Nanobody mutations at the interface with ParE

The target is the plasmid stabilization system protein ParE from Alphaproteobacteria: MLPVRLSPRTLADRDRLFAFLVEMSPQVADRAMAVLQDALGDIGKFPRLGRPGPPGYRRLVVRFGQGGYEVRYRIVPDAVLVTRIFHTREDR

The starting nanobody, which receives all the mutations and is numbered sequentially, is: QVQLVESGGGLVQPGGSLRLSCAASGSISSFLAIGWYRQAPGEQRESVASMIRRYEDNYADSVKGRFTISRDNAKNTVALQMNSLKPEDTAVYYCHAFATVGGRPVEYWGQGTQVTVSS

All structures, and all gains, losses and neutral effects described here, are computational estimates rather than measurements.

1. The interface after D57T+V106Y is predicted to be much less stable than that of the starting design. In CDR2, D57 forms a salt bridge with target R63, which the shorter-reaching, neutral threonine only grazes. Position 106 in CDR3 stays marginal to target F46 despite its new ring. Binder R54 also loses a backbone hydrogen bond to target R63, and framework Y37 its hydrogen bond to target R48. Neither mutation can be blamed separately.

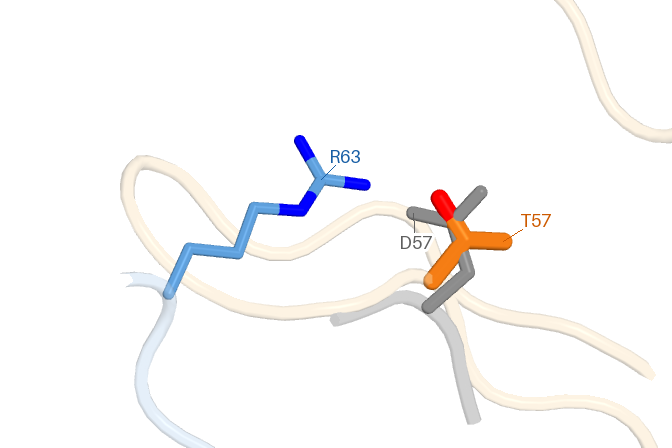
D57T beside target R63, with the old side chain in gray, the new one in orange and target residues in blue. The close-ups each come from a single predicted structure, whose polar contacts are dashed; the text follows the consensus of the predictions, so the two can differ.

2. Predicted binding after A33W+Y59D+F98Q is greatly reduced, and no reliable complex emerges. F98 in CDR3 had packed against target F46, R48 and L49, while A33 (CDR1) and Y59 (CDR2) only brushed target L49 and R51, respectively. A polar glutamine may suit this partly hydrophobic patch poorly, or tryptophan may crowd it. The starting design is retained.

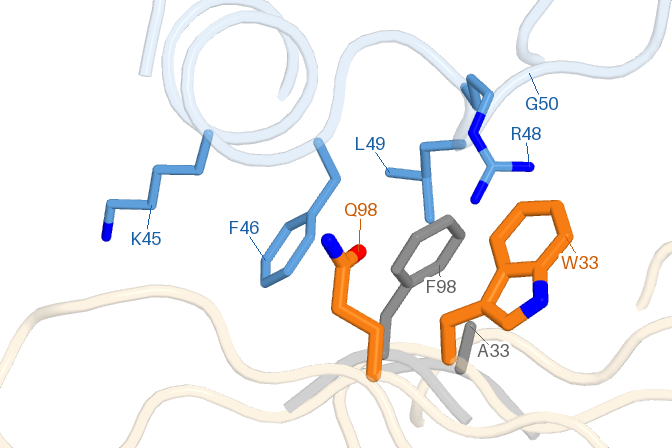
F98Q and A33W laid onto the earlier pose, with target K45, F46, R48, L49 and G50.

3. With E56D+H96A+A99G, affinity is expected to fall sharply, and the binder's placement becomes uncertain. E56 in CDR2 had packed on target V61 and paired with it backbone to backbone, whereas H96 and A99 in CDR3 had little target contact. The shorter aspartate may disturb that strand pairing, although the other two mutations could equally loosen CDR3.

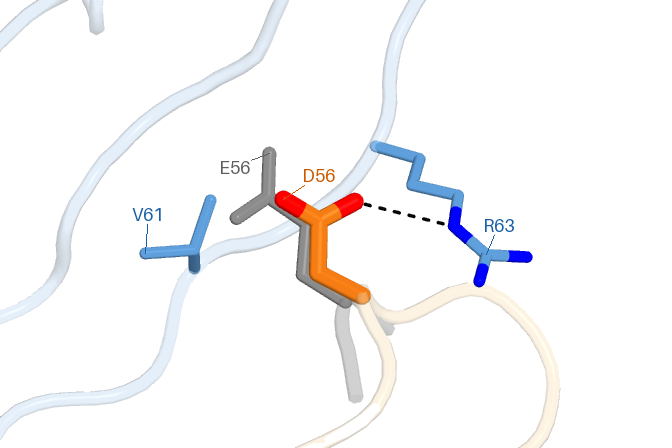
E56D with target V61 and R63.

4. Variant R54Q+Y55F+F98A gives a predicted affinity gain and becomes the working design. In CDR2, Q54 trades a salt bridge with target D42 for a hydrogen bond and packs on target D38. Without the tyrosine hydroxyl, F55 gives up target D42 but reaches I43, keeping A39, L60, V61 and V62. These hydrophobic residues, between a helix and a strand, plausibly suit a nonpolar ring.

A98 retains only target F46, and binder Y37 and E107 lose their polar bonds to target R48. New packing joins binder A33, P105 and E107 to target L49, M1 and F46, respectively. The gain belongs to the three mutations together.

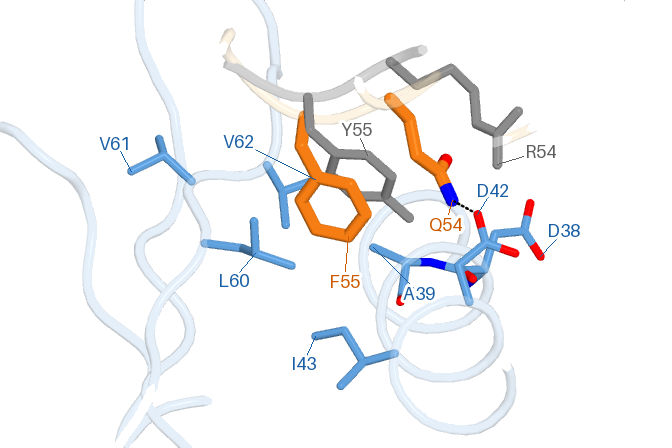
Y55F and R54Q with target D38, A39, D42, I43, L60, V61 and V62.

5. The modelled interface after F55Y+D57T+V106Y is less stable than that of the working design. Y55 hydrogen-bonds to target D42 and the backbone of A39 but no longer packs on I43. T57 forfeits the salt bridge to target R63, and Y106 again scarcely reaches target F46. The added hydrogen bonds apparently do not offset the combined cost.

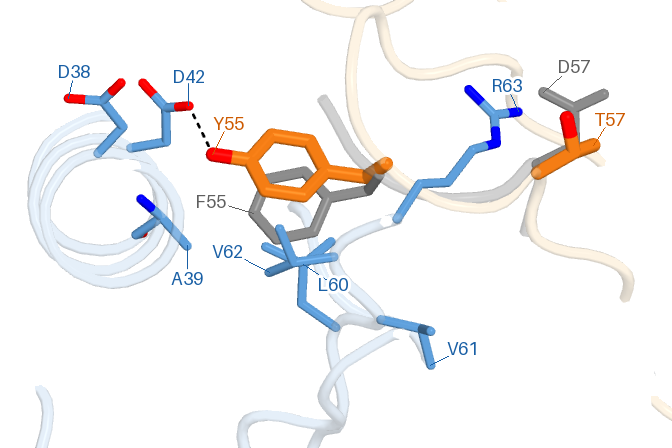
F55Y and D57T with target D38, A39, D42 and L60 to R63.

6. Predicted binding after N58Q+T100N+G103L is reduced. N58 in CDR2 hydrogen-bonds to the backbone of target L49 and packs on R51; the longer glutamine exchanges both for packing on target L60. In CDR3, N100 stays peripheral, L103 finds no lasting partner, and the nearby P105 loses target K45. The larger side chains thus seem to displace more useful contacts than they supply.

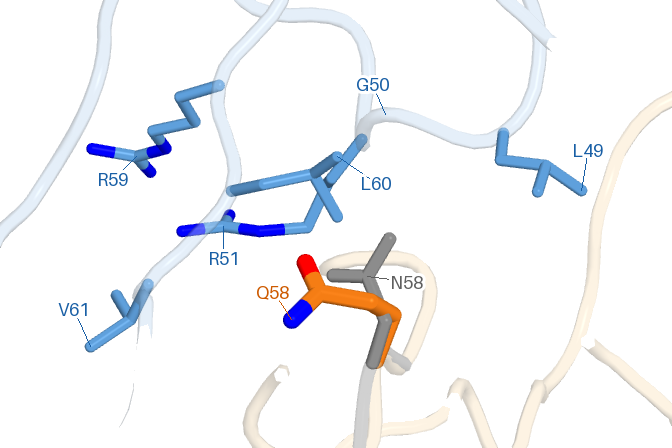
N58Q with target L49, G50, R51, R59, L60 and V61.

7. With F55Y+E56S, affinity is expected to drop steeply. Y55 again exchanges target I43 for D42, and also touches L49. S56 preserves both the backbone bond and the packing with target V61, but binder D57 loses its salt bridge to target R63. Removing an acid near this arginine may contribute, though the contacts do not readily explain so large a loss.

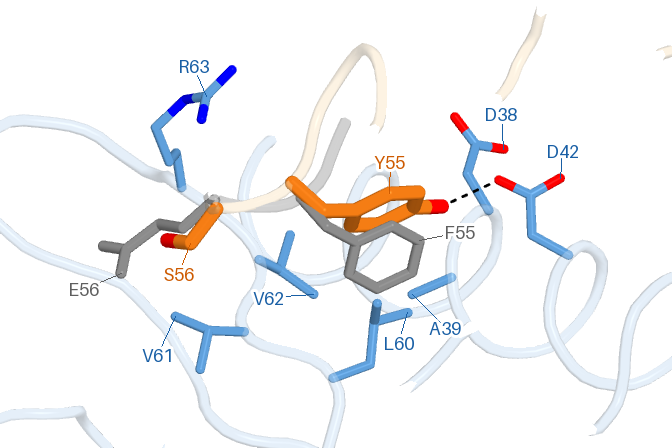
F55Y and E56S with target D38, A39, D42 and L60 to R63.

8. Variant Q54G+N58I brings a predicted affinity gain, and both mutations enter the working design. G54 gives up the side-chain contacts with target D38 and D42 but keeps the backbone hydrogen bond to R63. I58 replaces the bond to target L49 with packing across G50, R51 and L60. Glycine may ease the local backbone geometry, and isoleucine may cover the leucine and the arginine's aliphatic stem better, but their shares are unresolved.

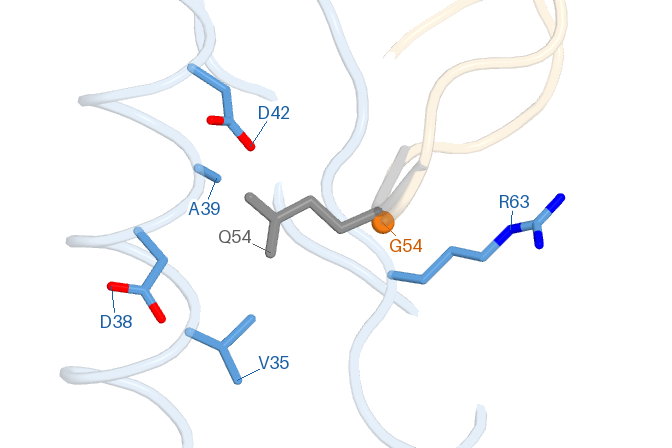
Q54G with target V35, D38, A39, D42 and R63.

9. The interface after D57T alone is predicted to be more stable, so the mutation is carried forward. The salt bridge to target R63 gives way to a glancing contact, and binder T100 stops packing on target K45, so the contacts do not explain the gain. Threonine's preference for extended backbones might help beside the target strand. The losses in variants 1 and 5 may therefore reflect V106Y or the different surrounding sequence.

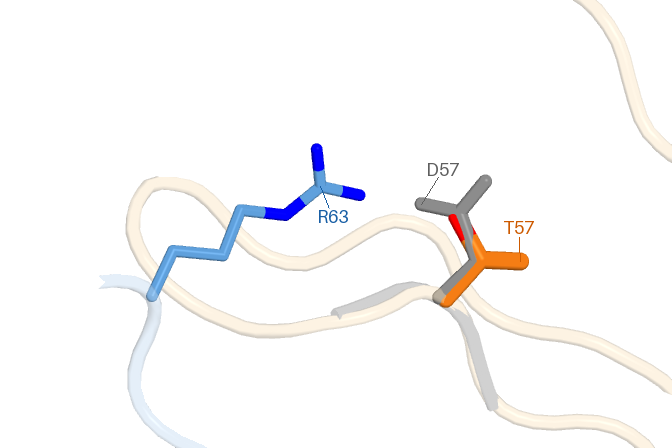
D57T with target R63.

10. Predicted binding after G54N is reduced. Asparagine keeps the backbone bond to target R63 and adds no contact of its own, although binder T100 regains target K45. This single mutation supports glycine at position 54, perhaps because an amide with no partner hinders the fit of the loop.

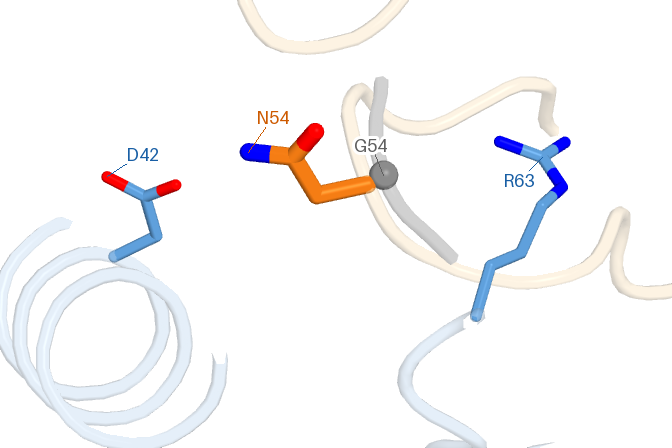
G54N with target D42 and R63.

11. With F55N+A98I+T100D, affinity is expected to decrease greatly, and no dependable binding arrangement is found. F55 had filled the hydrophobic site between target I43 and V62, which a small polar amide is ill suited to do. Isoleucine also adds bulk where A98 met target F46, and aspartate adds charge near target K45 and F46, so the cause may be shared.

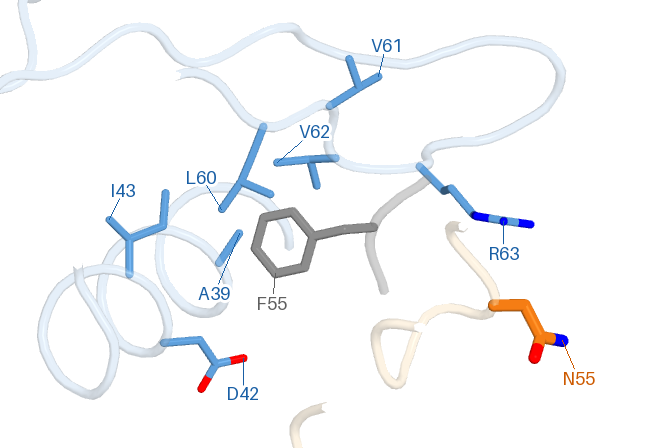
F55N laid onto the earlier pose, with target A39, D42, I43 and L60 to R63.

12. Variant G54L+E56D shows a large predicted affinity loss, with the complex left poorly defined. The two original residues hydrogen-bond to the backbone of target R63 and V61, respectively. Bulk at position 54 or a shorter acid at 56 could upset this pairing, consistent with variants 10 and 3.

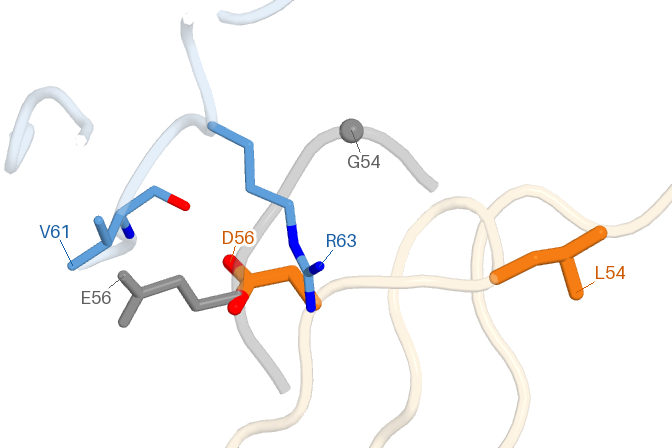
G54L and E56D laid onto the earlier pose, with target V61 and R63.

13. The modelled interface after E56I+I58L is far less stable, and the binder has no well-supported position. Isoleucine removes the charge from the residue lying against target V61. Leucine keeps position 58 hydrophobic but moves its branch point, which may spoil the fit over target G50, R51 and L60.

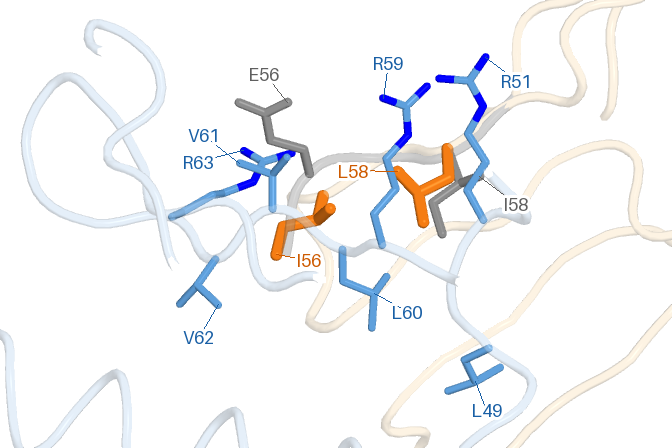
I58L and E56I laid onto the earlier pose, with target L49, R51 and R59 to R63.

14. Predicted binding after F55Y+V101I+R104L is essentially unchanged, and the working design stays as it is. Positions 101 and 104 in CDR3 make no persistent target contact before or after. Y55 gains the hydrogen bond to target D42 and loses I43, while binder A33 and I58 lose packing on target L49 and L60. These changes appear to balance.

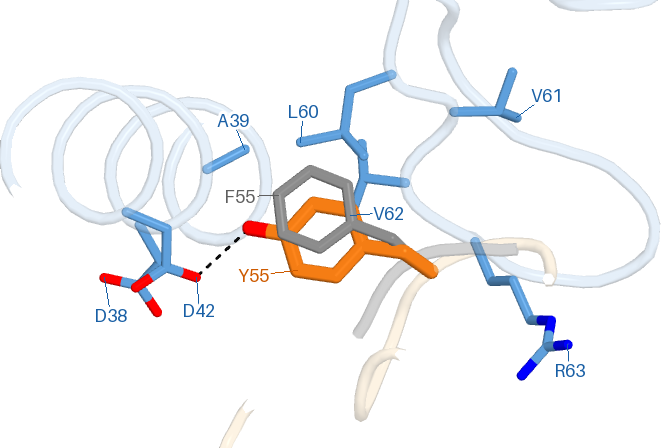
F55Y with target D38, A39, D42 and L60 to R63.

15. With T57Q+I58L, affinity is expected to fall markedly, and no convincing complex forms in the model. T57 had only skimmed target R63, whereas I58 had packed on target G50, R51 and L60. Both mutations remove a β-branched residue, which may weaken the extended shape of this segment. I58L is also common to variant 13, but is never tested alone.

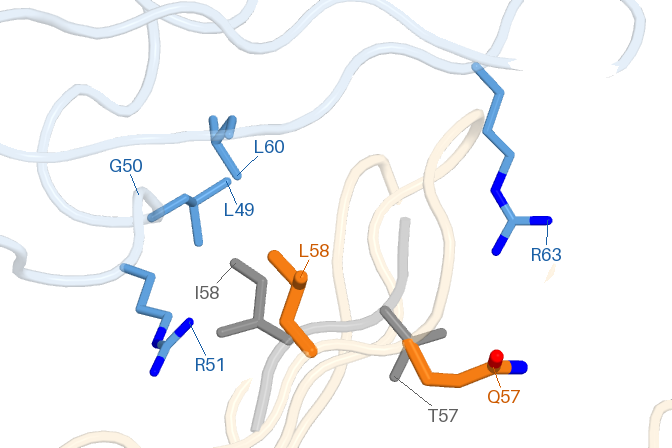
I58L and T57Q laid onto the earlier pose, with target L49, G50, R51, L60 and R63.

16. Variant T57D+I58N+A98L gives a large predicted affinity loss, with no trustworthy placement on the target. It restores the starting residues near target R63 and R51, undoing mutations from variants 8 and 9. Leucine also enlarges the side chain facing target F46. Because D57 and N58 were compatible with a defined complex earlier, L98 or the combination may be responsible.

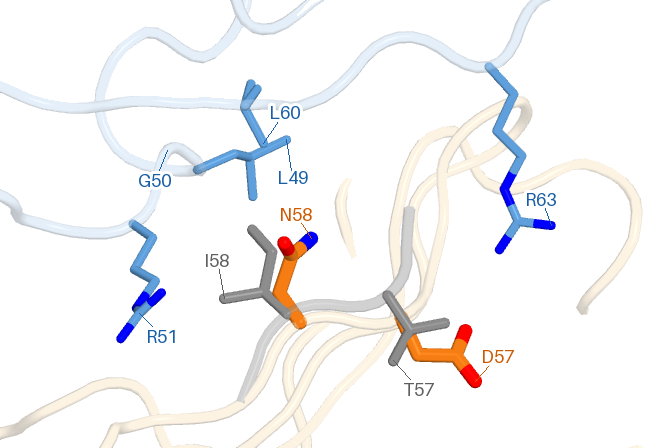
I58N and T57D laid onto the earlier pose, with target L49, G50, R51, L60 and R63.

17. The interface after F55T is predicted to be much less stable. Threonine keeps the contacts with target L60, V61 and V62 and the backbone bond to R63, but no longer reaches A39 and I43 on the helix. Binder A33 and I58 also lose target L49 and L60. This single mutation suggests that position 55 needs a side chain large enough to span strand and helix.

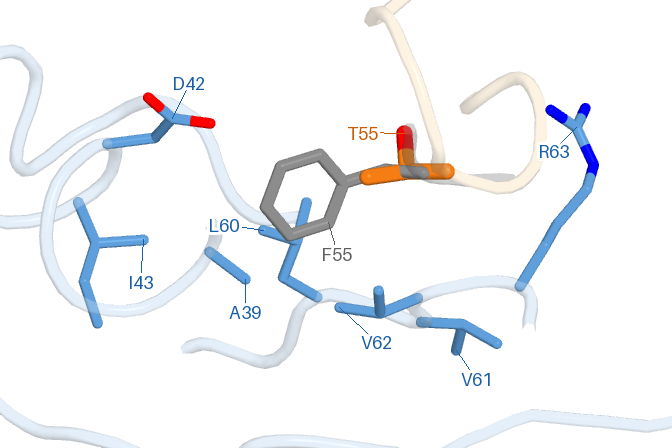
F55T with target A39, D42, I43 and L60 to R63.

18. Predicted binding after F55Y alone is about the same, and F55 is retained. Tyrosine still reaches the target helix at A39 and hydrogen-bonds to D42, at the expense of I43. Binder A33 and I58 lose the same contacts as with threonine, so the ring itself is probably what separates these outcomes. This also suggests that the accompanying mutations drive the losses in variants 5 and 7, though those start from an earlier design.

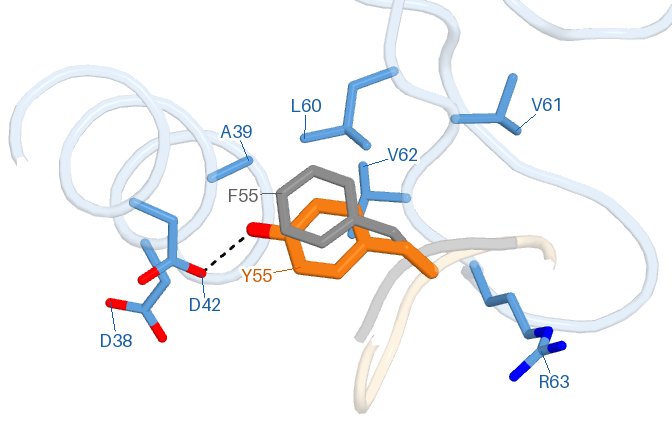
F55Y with target D38, A39, D42 and L60 to R63.

The best design overall is variant 9, which carries R54G+Y55F+D57T+N58I+F98A. Its interface is modelled with confidence, and its predicted binding is far better than that of the starting design.

Its sequence is: QVQLVESGGGLVQPGGSLRLSCAASGSISSFLAIGWYRQAPGEQRESVASMIRGFETIYADSVKGRFTISRDNAKNTVALQMNSLKPEDTAVYYCHAAATVGGRPVEYWGQGTQVTVSS

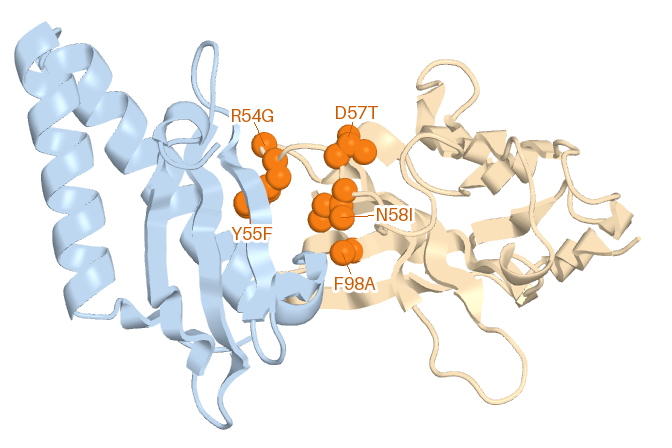
The final complex, with the target in pale blue, the binder in pale orange and the side chains that differ from the start as orange spheres.

Against ParE, the predictions favor an interface centred on CDR2, with binder positions 54 to 56 hydrogen-bonded to the backbone of target V61 and R63. Position 55 needs an aromatic ring, phenylalanine or tyrosine, bridging the target helix around A39 and the strand from L60 to V62. Glycine is favored at 54, threonine at 57 and isoleucine at 58, the last covering target G50, R51 and L60. Glutamate is the safest choice at 56, since every replacement accompanies a large predicted loss, although none is tested alone.

Around this core, binder L32, A98, P105 and E107 pack on target F46, binder A33 and I52 pack on target L49, and framework D61 forms a salt bridge with target R51. The starting salt bridges to target D42, R48 and R63 appear dispensable. The predictions argue against a small polar residue at 55 and asparagine at 54. Less directly, because these appear only in combinations, they disfavor leucine at 54 or 58, tyrosine at 106, and enlarging A98 to leucine or isoleucine.